# Reshaping a minibinder against Immunity protein 50

The target is Immunity protein 50 from Bacillota, possibly a single domain of it: MWHESLDKNVFISNLYNEIPELKNVRIAQIKIVDEGDRVTLVFDMPYFADKPPKKWIDAGYNTTIVYLDFFDIREINLKTVNNRYKGNIQITKDTDSTFTIFVTGSVEAKIKAGIGMIQSIEGYCNQLE

The starting design is a 66-residue minibinder: GFSLRLEFLDADDDEDKWQREELLELAREARQEKDPRRRKALIKALKAYAERLQELGLVRFEIREE

Structure prediction before any mutation:
Amino acid sequence: MWHESLDKNVFISNLYNEIPELKNVRIAQIKIVDEGDRVTLVFDMPYFADKPPKKWIDAGYNTTIVYLDFFDIREINLKTVNNRYKGNIQITKDTDSTFTIFVTGSVEAKIKAGIGMIQSIEGYCNQLE
Amino acid sequence: GFSLRLEFLDADDDEDKWQREELLELAREARQEKDPRRRKALIKALKAYAERLQELGLVRFEIREE
């Protein structure tokens, strides 16, 4: 599964009965920072947390959003012809312990990185239903 | 290596406690990493996470690289 090799994966495992595949999810941001040595990938989960924290329930949140950080960037390819990105996200850890991230859909991306982690997981209200 | 000073600020829920534990585990991983390139990247990841927690008012921190 996409989360298993990432650092800081305990919290997401507590939010879901079964962590879903990342198919046709809204991709909110792809940020390239630190002179290209850090990439942040931000996306909605396919559905809201099964076991949301009380403060998310109290706030009326209906969507879970994930911030992934990758460091020690080895490769970035990014192609798009449009906006309002949706896509499939695949994350694998190779035998040399590097991560390969593929994004396919209305945005196409390949990222290779030495370090990958879940930076944060947050709730918010998505007005789209 | 590196040195890390942390002051944990008051937090009352389970999510904040998990974030603190994850910060400490990341610091331990960075200290134990033998490969210099990977260790440098882990220190960057540690700084990024600590900065996020500081923005949330959960920690004050200082990291000094060697």

Everything said here about binding, structures and outcomes alike, comes from computed predictions rather than measurements.

The site centres on target strands that present F71, I115 and M117 through E122, bordered by the acidic D34, D37 and D72. The binder's helix 2 lies across this surface, while helix 1 and the preceding loop reach target K8, F11 and K55. Each candidate changes the parent, meaning the best design so far.

## Helix 2 and its flanking contacts

R37L/A45V is predicted to be deleterious. The complex can no longer be modelled reliably, so only the old contacts offer clues. Binder R37 forms a salt bridge with target D72, which leucine cannot do, and binder A45 rests against target F71, where a branched valine may fit poorly.

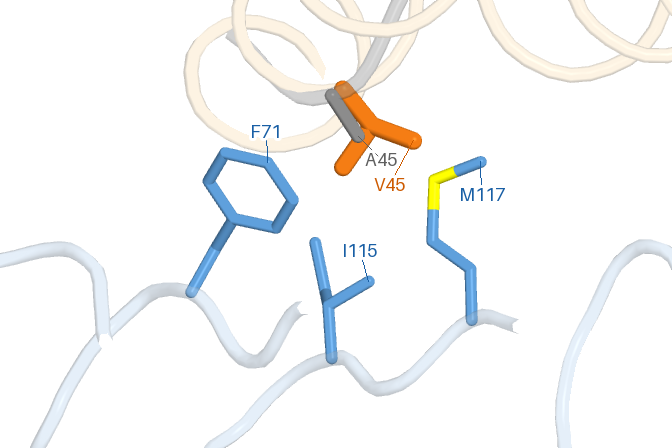
A45V beside target F71, I115 and M117, with the old side chain gray, the new one orange and target residues blue. The close-ups each come from a single predicted structure, whose polar contacts are dashed; some don't hold up in repeat predictions, and the text doesn't count them.

E29D/L42P is inferior by the score, with no dependable binding geometry. Binder E29 sits near the like charge of target D7, and aspartate keeps that charge. Binder L42 covers target I115, and proline probably both sacrifices this hydrophobic contact and distorts helix 2.

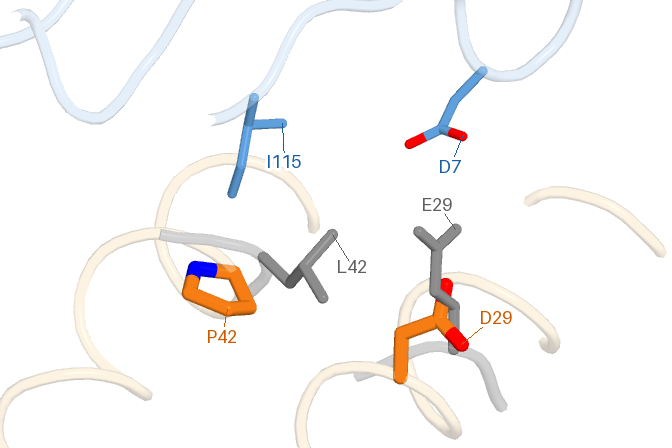
L42P and E29D, with target D7 and I115.

For D13S/A48P the predicted effect is negative, and the binder's placement becomes uncertain. Serine cannot keep the salt bridge from binder D13 to target K55. Proline, lacking the amide hydrogen a helix needs, may disturb the turn where binder A48 meets target F71.

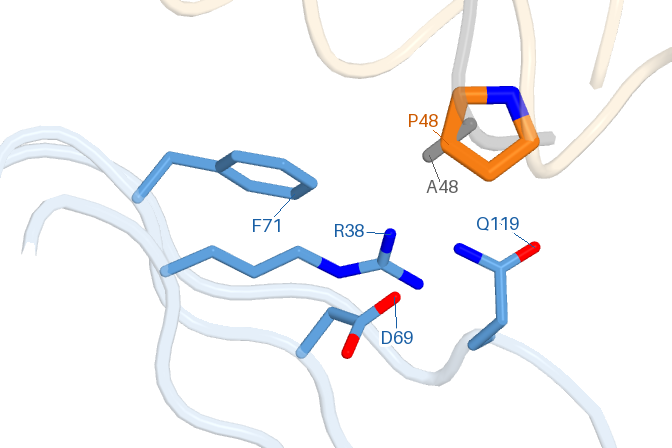
A48P with target R38, D69, F71 and Q119.

R38M/A45V is predicted to weaken binding, again without a trustworthy model. Binder R38 touches target I115 and hydrogen-bonds to the backbone of target G114. Methionine removes a like charge near target K93 but cannot donate that bond. The recurring valine is also suspect, though it is not tested alone.

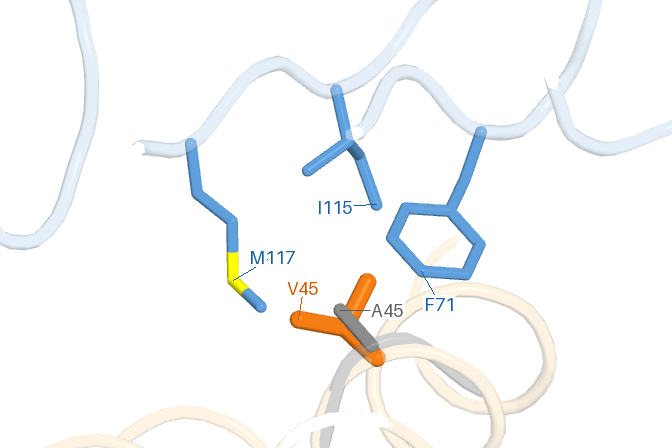
A45V against target F71, I115 and M117.

## The patch around target F11 and K55

E15D/A48P scores as inferior, and its docking is unresolved. Binder E15 lies against target F11 and pairs with target K55. The shorter aspartate might reach neither as well, but the mid-helix proline could explain the result by itself.

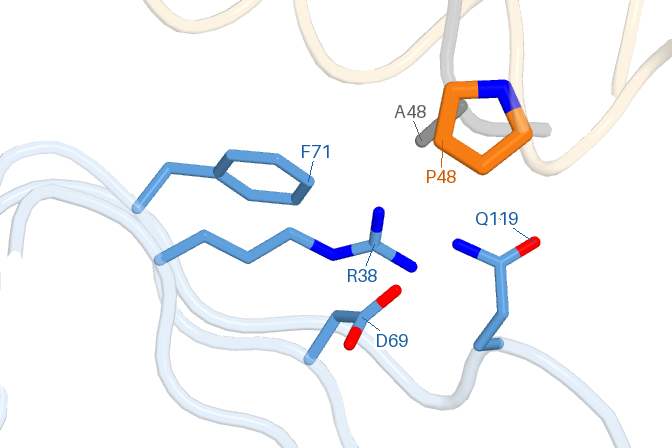
A48P near target R38, D69, F71 and Q119.

E15M/R52L is predicted to be neutral, so the parent stays. Binder M15 keeps the contact with target F11, and binder L52 settles against target Q119. The salt bridges to target K55 and E122 both disappear, suggesting that they are dispensable or offset by other contacts, such as a new bridge from binder E22 to target K8.

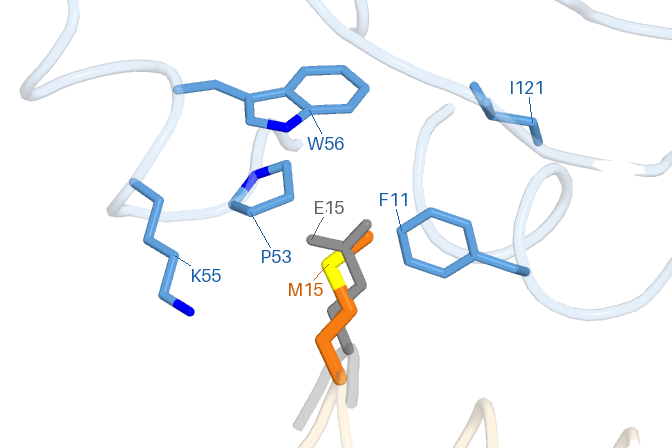
E15M among target F11, P53, K55, W56 and I121.

The predicted effect of E15K/A48P is negative, with no reliable complex to inspect. Lysine puts a positive charge where the glutamate paired with target K55. Still, A48P has now lost with three different partners, which makes the proline the likelier common cause.

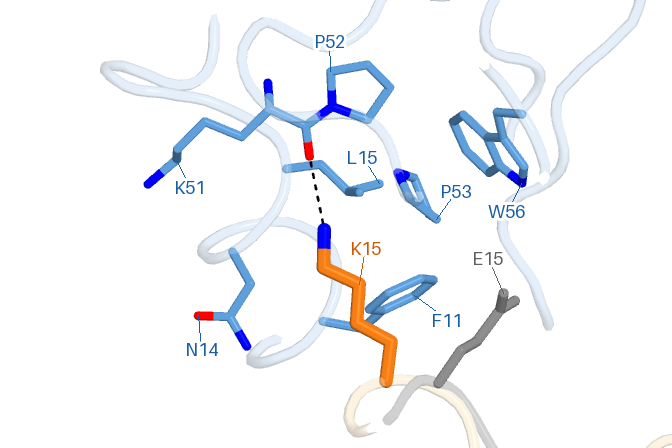
E15K with target F11, N14, L15, K51, P52, P53 and W56.

## Helix 1 and the strand around target S120

Q19Y/E22N is predicted to be beneficial and becomes the parent. Binder Q19 has no persistent contact, whereas tyrosine reaches across target S120 and hydrogen-bonds to the backbone of target I121. Binder N22 still touches target K8, and new salt bridges link binder D16 to target K55 and binder E25 and E29 to target K8. The tyrosine is a plausible source of the gain, although the two changes are not separated.

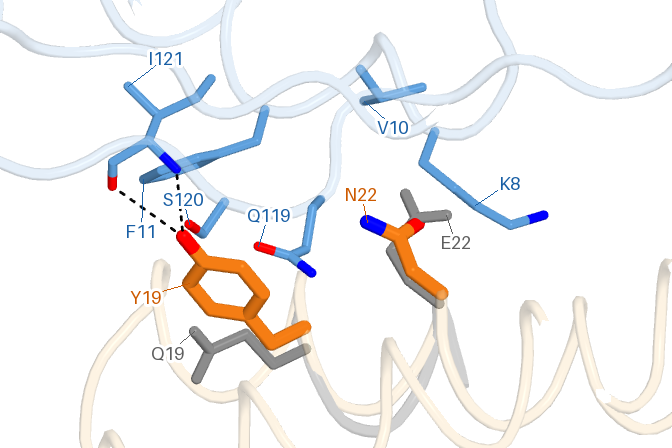
E22N and Q19Y, with target K8, V10, F11, Q119, S120 and I121.

D13E/Y19F is inferior by the score. Phenylalanine lacks the tyrosine's hydroxyl, and both the hydrogen bond and the ring's contact vanish, suggesting that the hydroxyl holds the ring in place. Binder positions 13 and 15 also lose their bridges to target K55, so the cost may be shared.

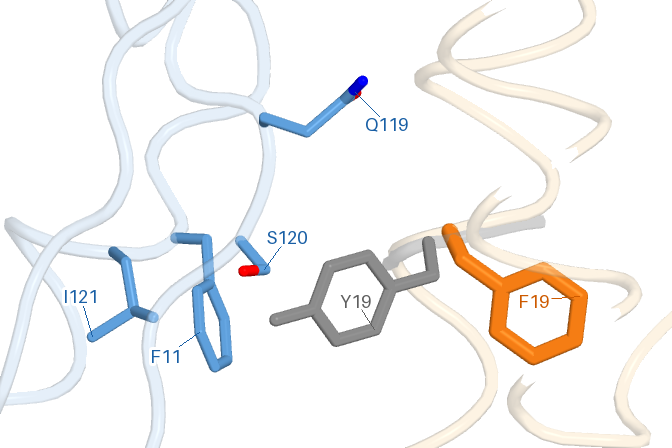
Y19F beside target F11, Q119, S120 and I121.

N22Q/L56K makes no appreciable difference to the score and is not kept. Binder Q22 trades contact with target K8 for a hydrogen bond to the backbone of target I118, and binder K56 pairs with target E122, which leucine only grazes. The bridge from binder E25 to target K8 is lost, perhaps cancelling these gains.

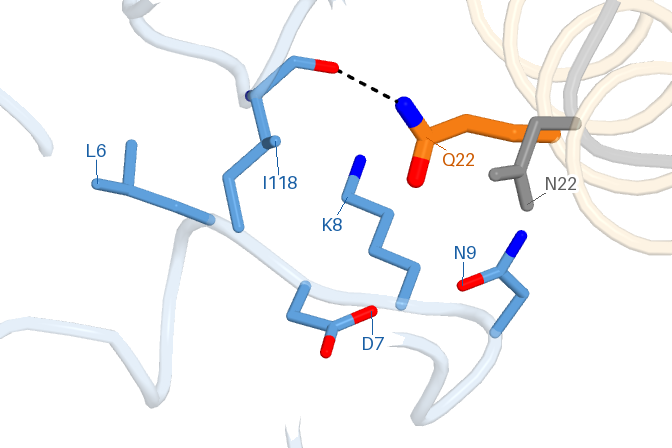
N22Q with target L6, D7, K8, N9 and I118.

E15L/R52N is predicted to strengthen binding, and both changes are carried forward. Binder L15 gives up the bridge to target K55 and nestles against target F11 and W56, aromatic residues that suit a hydrophobic partner. Binder N52 abandons the arginine's contacts with target Y67, S120 and E122 and hydrogen-bonds to target Q119. The neutral E15M/R52L makes neither the W56 contact nor this bond, so either could explain the difference.

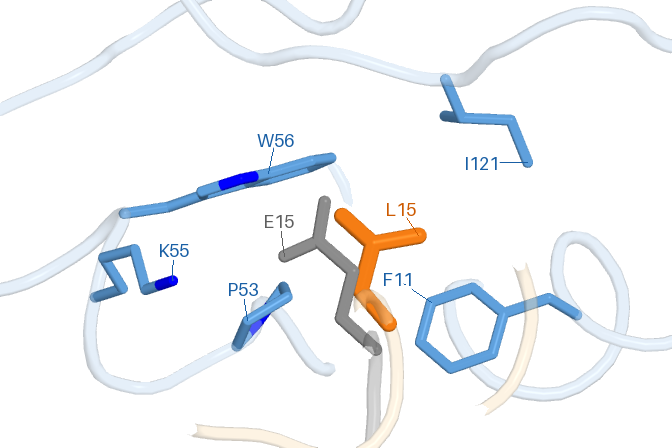
E15L among target F11, P53, K55, W56 and I121.

## The rim, from target K55 to K8

D13N/L56F is predicted to be deleterious. Without its charge, binder position 13 loses its salt bridge and only brushes target K55. Binder F56 makes more contact than leucine, but with target S120 and E122, polar residues that probably offer a phenyl ring little.

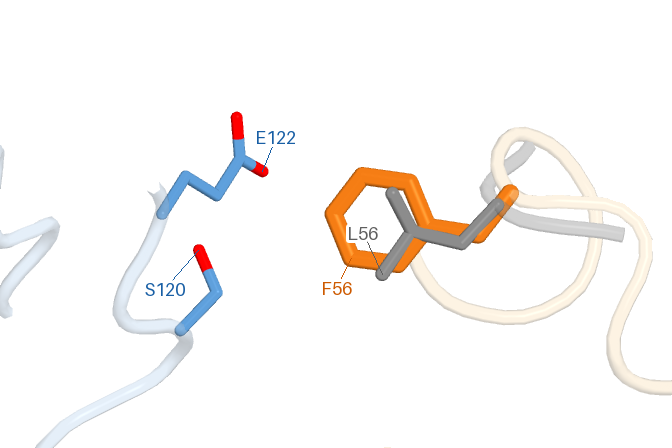
L56F beside target S120 and E122.

E25I/L26G comes out inferior by the score. Isoleucine cannot keep the bridge from binder E25 to target K8, and glycine removes the side chain with which binder L26 covers target M117. Neither new residue engages the target, and glycine may also loosen helix 1.

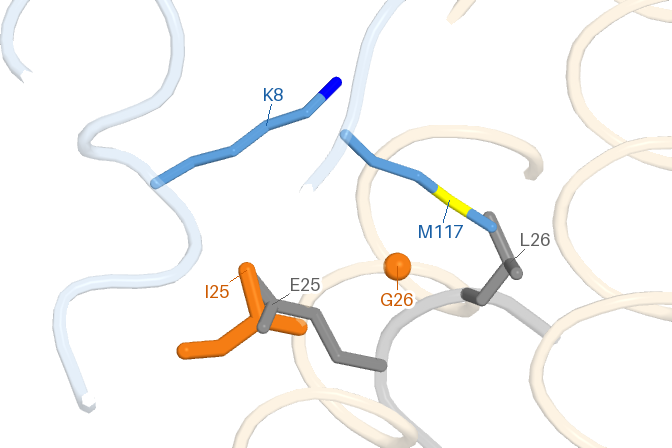
L26G and E25I, with target K8 and M117.

## The far end of helix 2 and the periphery

Y49K/L56K is superior by the score and becomes the parent. Binder Y49 lies over target M117 and Q119, while the lysine instead hydrogen-bonds to the backbone of target I118. Binder K56 bonds to target S120 and pairs with target E122, and binder N52 adds a bond to the backbone of target Q119. This stretch seems to reward hydrogen-bond donors. L56K is neutral in its earlier pairing, so the gain may depend on K49 or on the surroundings left by R52N.

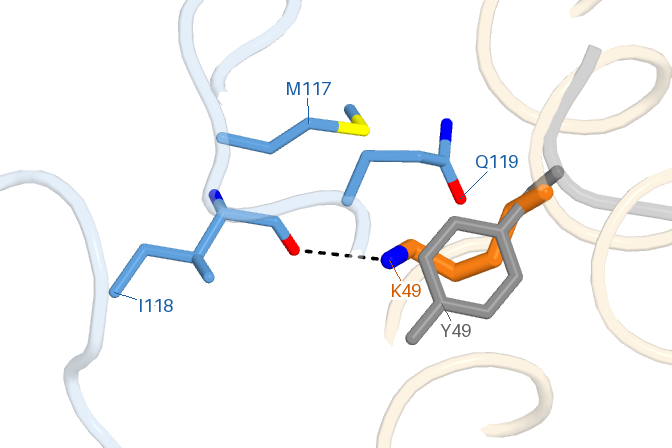
Y49K with target M117, I118 and Q119.

E21D/V59I is predicted to be neutral and is not retained. Binder D21 just skims target N9, and binder position 59 stays clear of the target, so these conservative changes leave the interface much as it is.

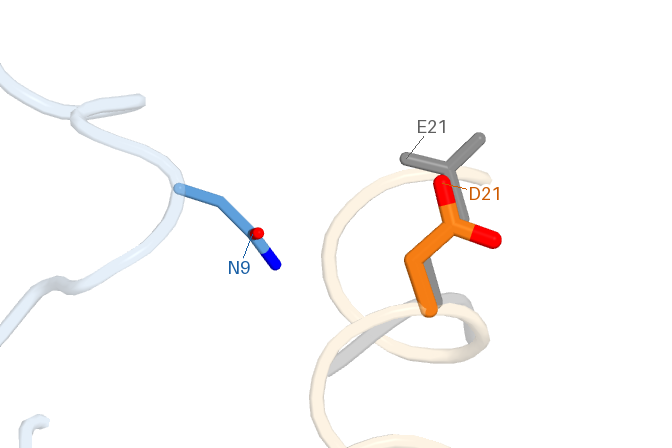
E21D near target N9.

With E21D/K47R the score is likewise about level, and the parent stands. The aspartate makes the same glancing contact, and neither lysine nor arginine at binder position 47 finds a lasting partner on the target.

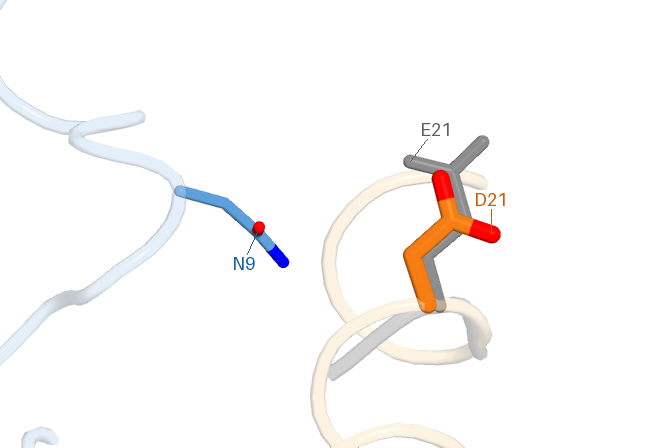
E21D and target N9.

A45V/K49L is predicted to weaken binding. Binder V45 adds target I115 to the alanine's contacts with target F71 and M117, so valine can be accommodated, though all three candidates carrying it lose. Binder L49 cannot bond to the backbone of target I118 and hardly reaches target M117 and Q119, while binder N52 loses a hydrogen bond to Q119. The thinner polar network is a likely cause.

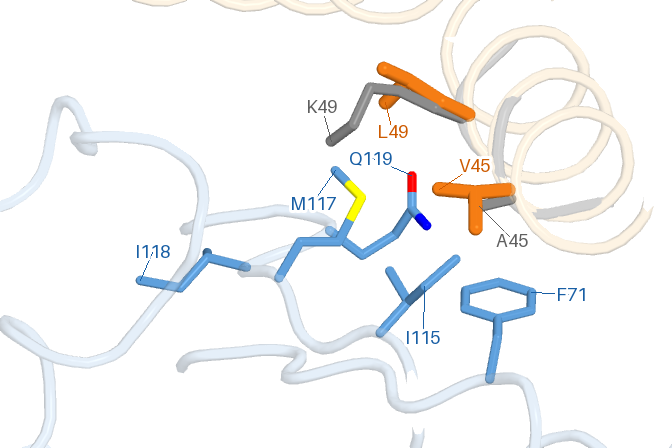
A45V and K49L, with target F71, I115, M117, I118 and Q119.

## The assembled interface

The best design carries E15L/Q19Y/E22N/Y49K/R52N/L56K: GFSLRLEFLDADDDLDKWYRENLLELAREARQEKDPRRRKALIKALKAKAENLQEKGLVRFEIREE

It is far superior to the start by the score, and its interface is predicted with confidence.

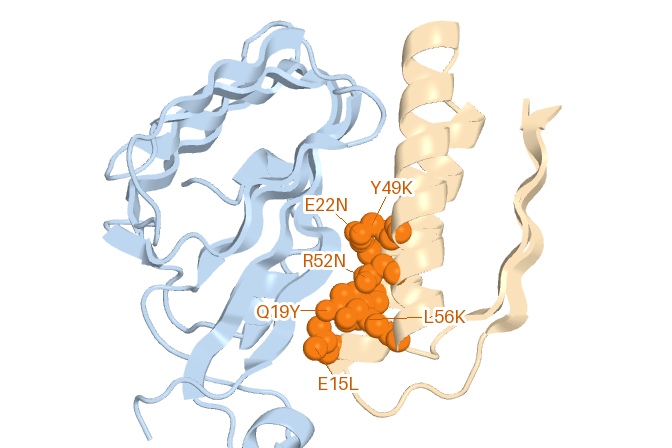
The final complex, with the target pale blue, the binder pale orange and side chains that differ from the start as orange spheres.

## What this target wants

Since all changes come in pairs, individual preferences are inferences. The predictions favor a hydrophobic centre, with leucines at binder positions 26 and 42 covering target M117 and I115, and small alanines at 45 and 48 against target F71. Binder L15 and W18 add hydrophobic contact around target F11.

Along the target strand from I118 to E122, they favor side chains that can hydrogen-bond, often to the backbone: binder Y19, K49, N52 and K56. At the rim they favor complementary charge, with binder acids such as D12 and D16 near target K55, binder R37 at target D72, and binder K44 at target D34 and D37.

The predictions argue against proline within helix 2, glycine at binder position 26 and, less clearly, valine at 45 or replacing D13. They also disfavor purely hydrophobic side chains at binder positions 19 and 49, and phenylalanine at 56. Conservative changes at the peripheral binder positions 21, 47 and 59 are predicted to offer little.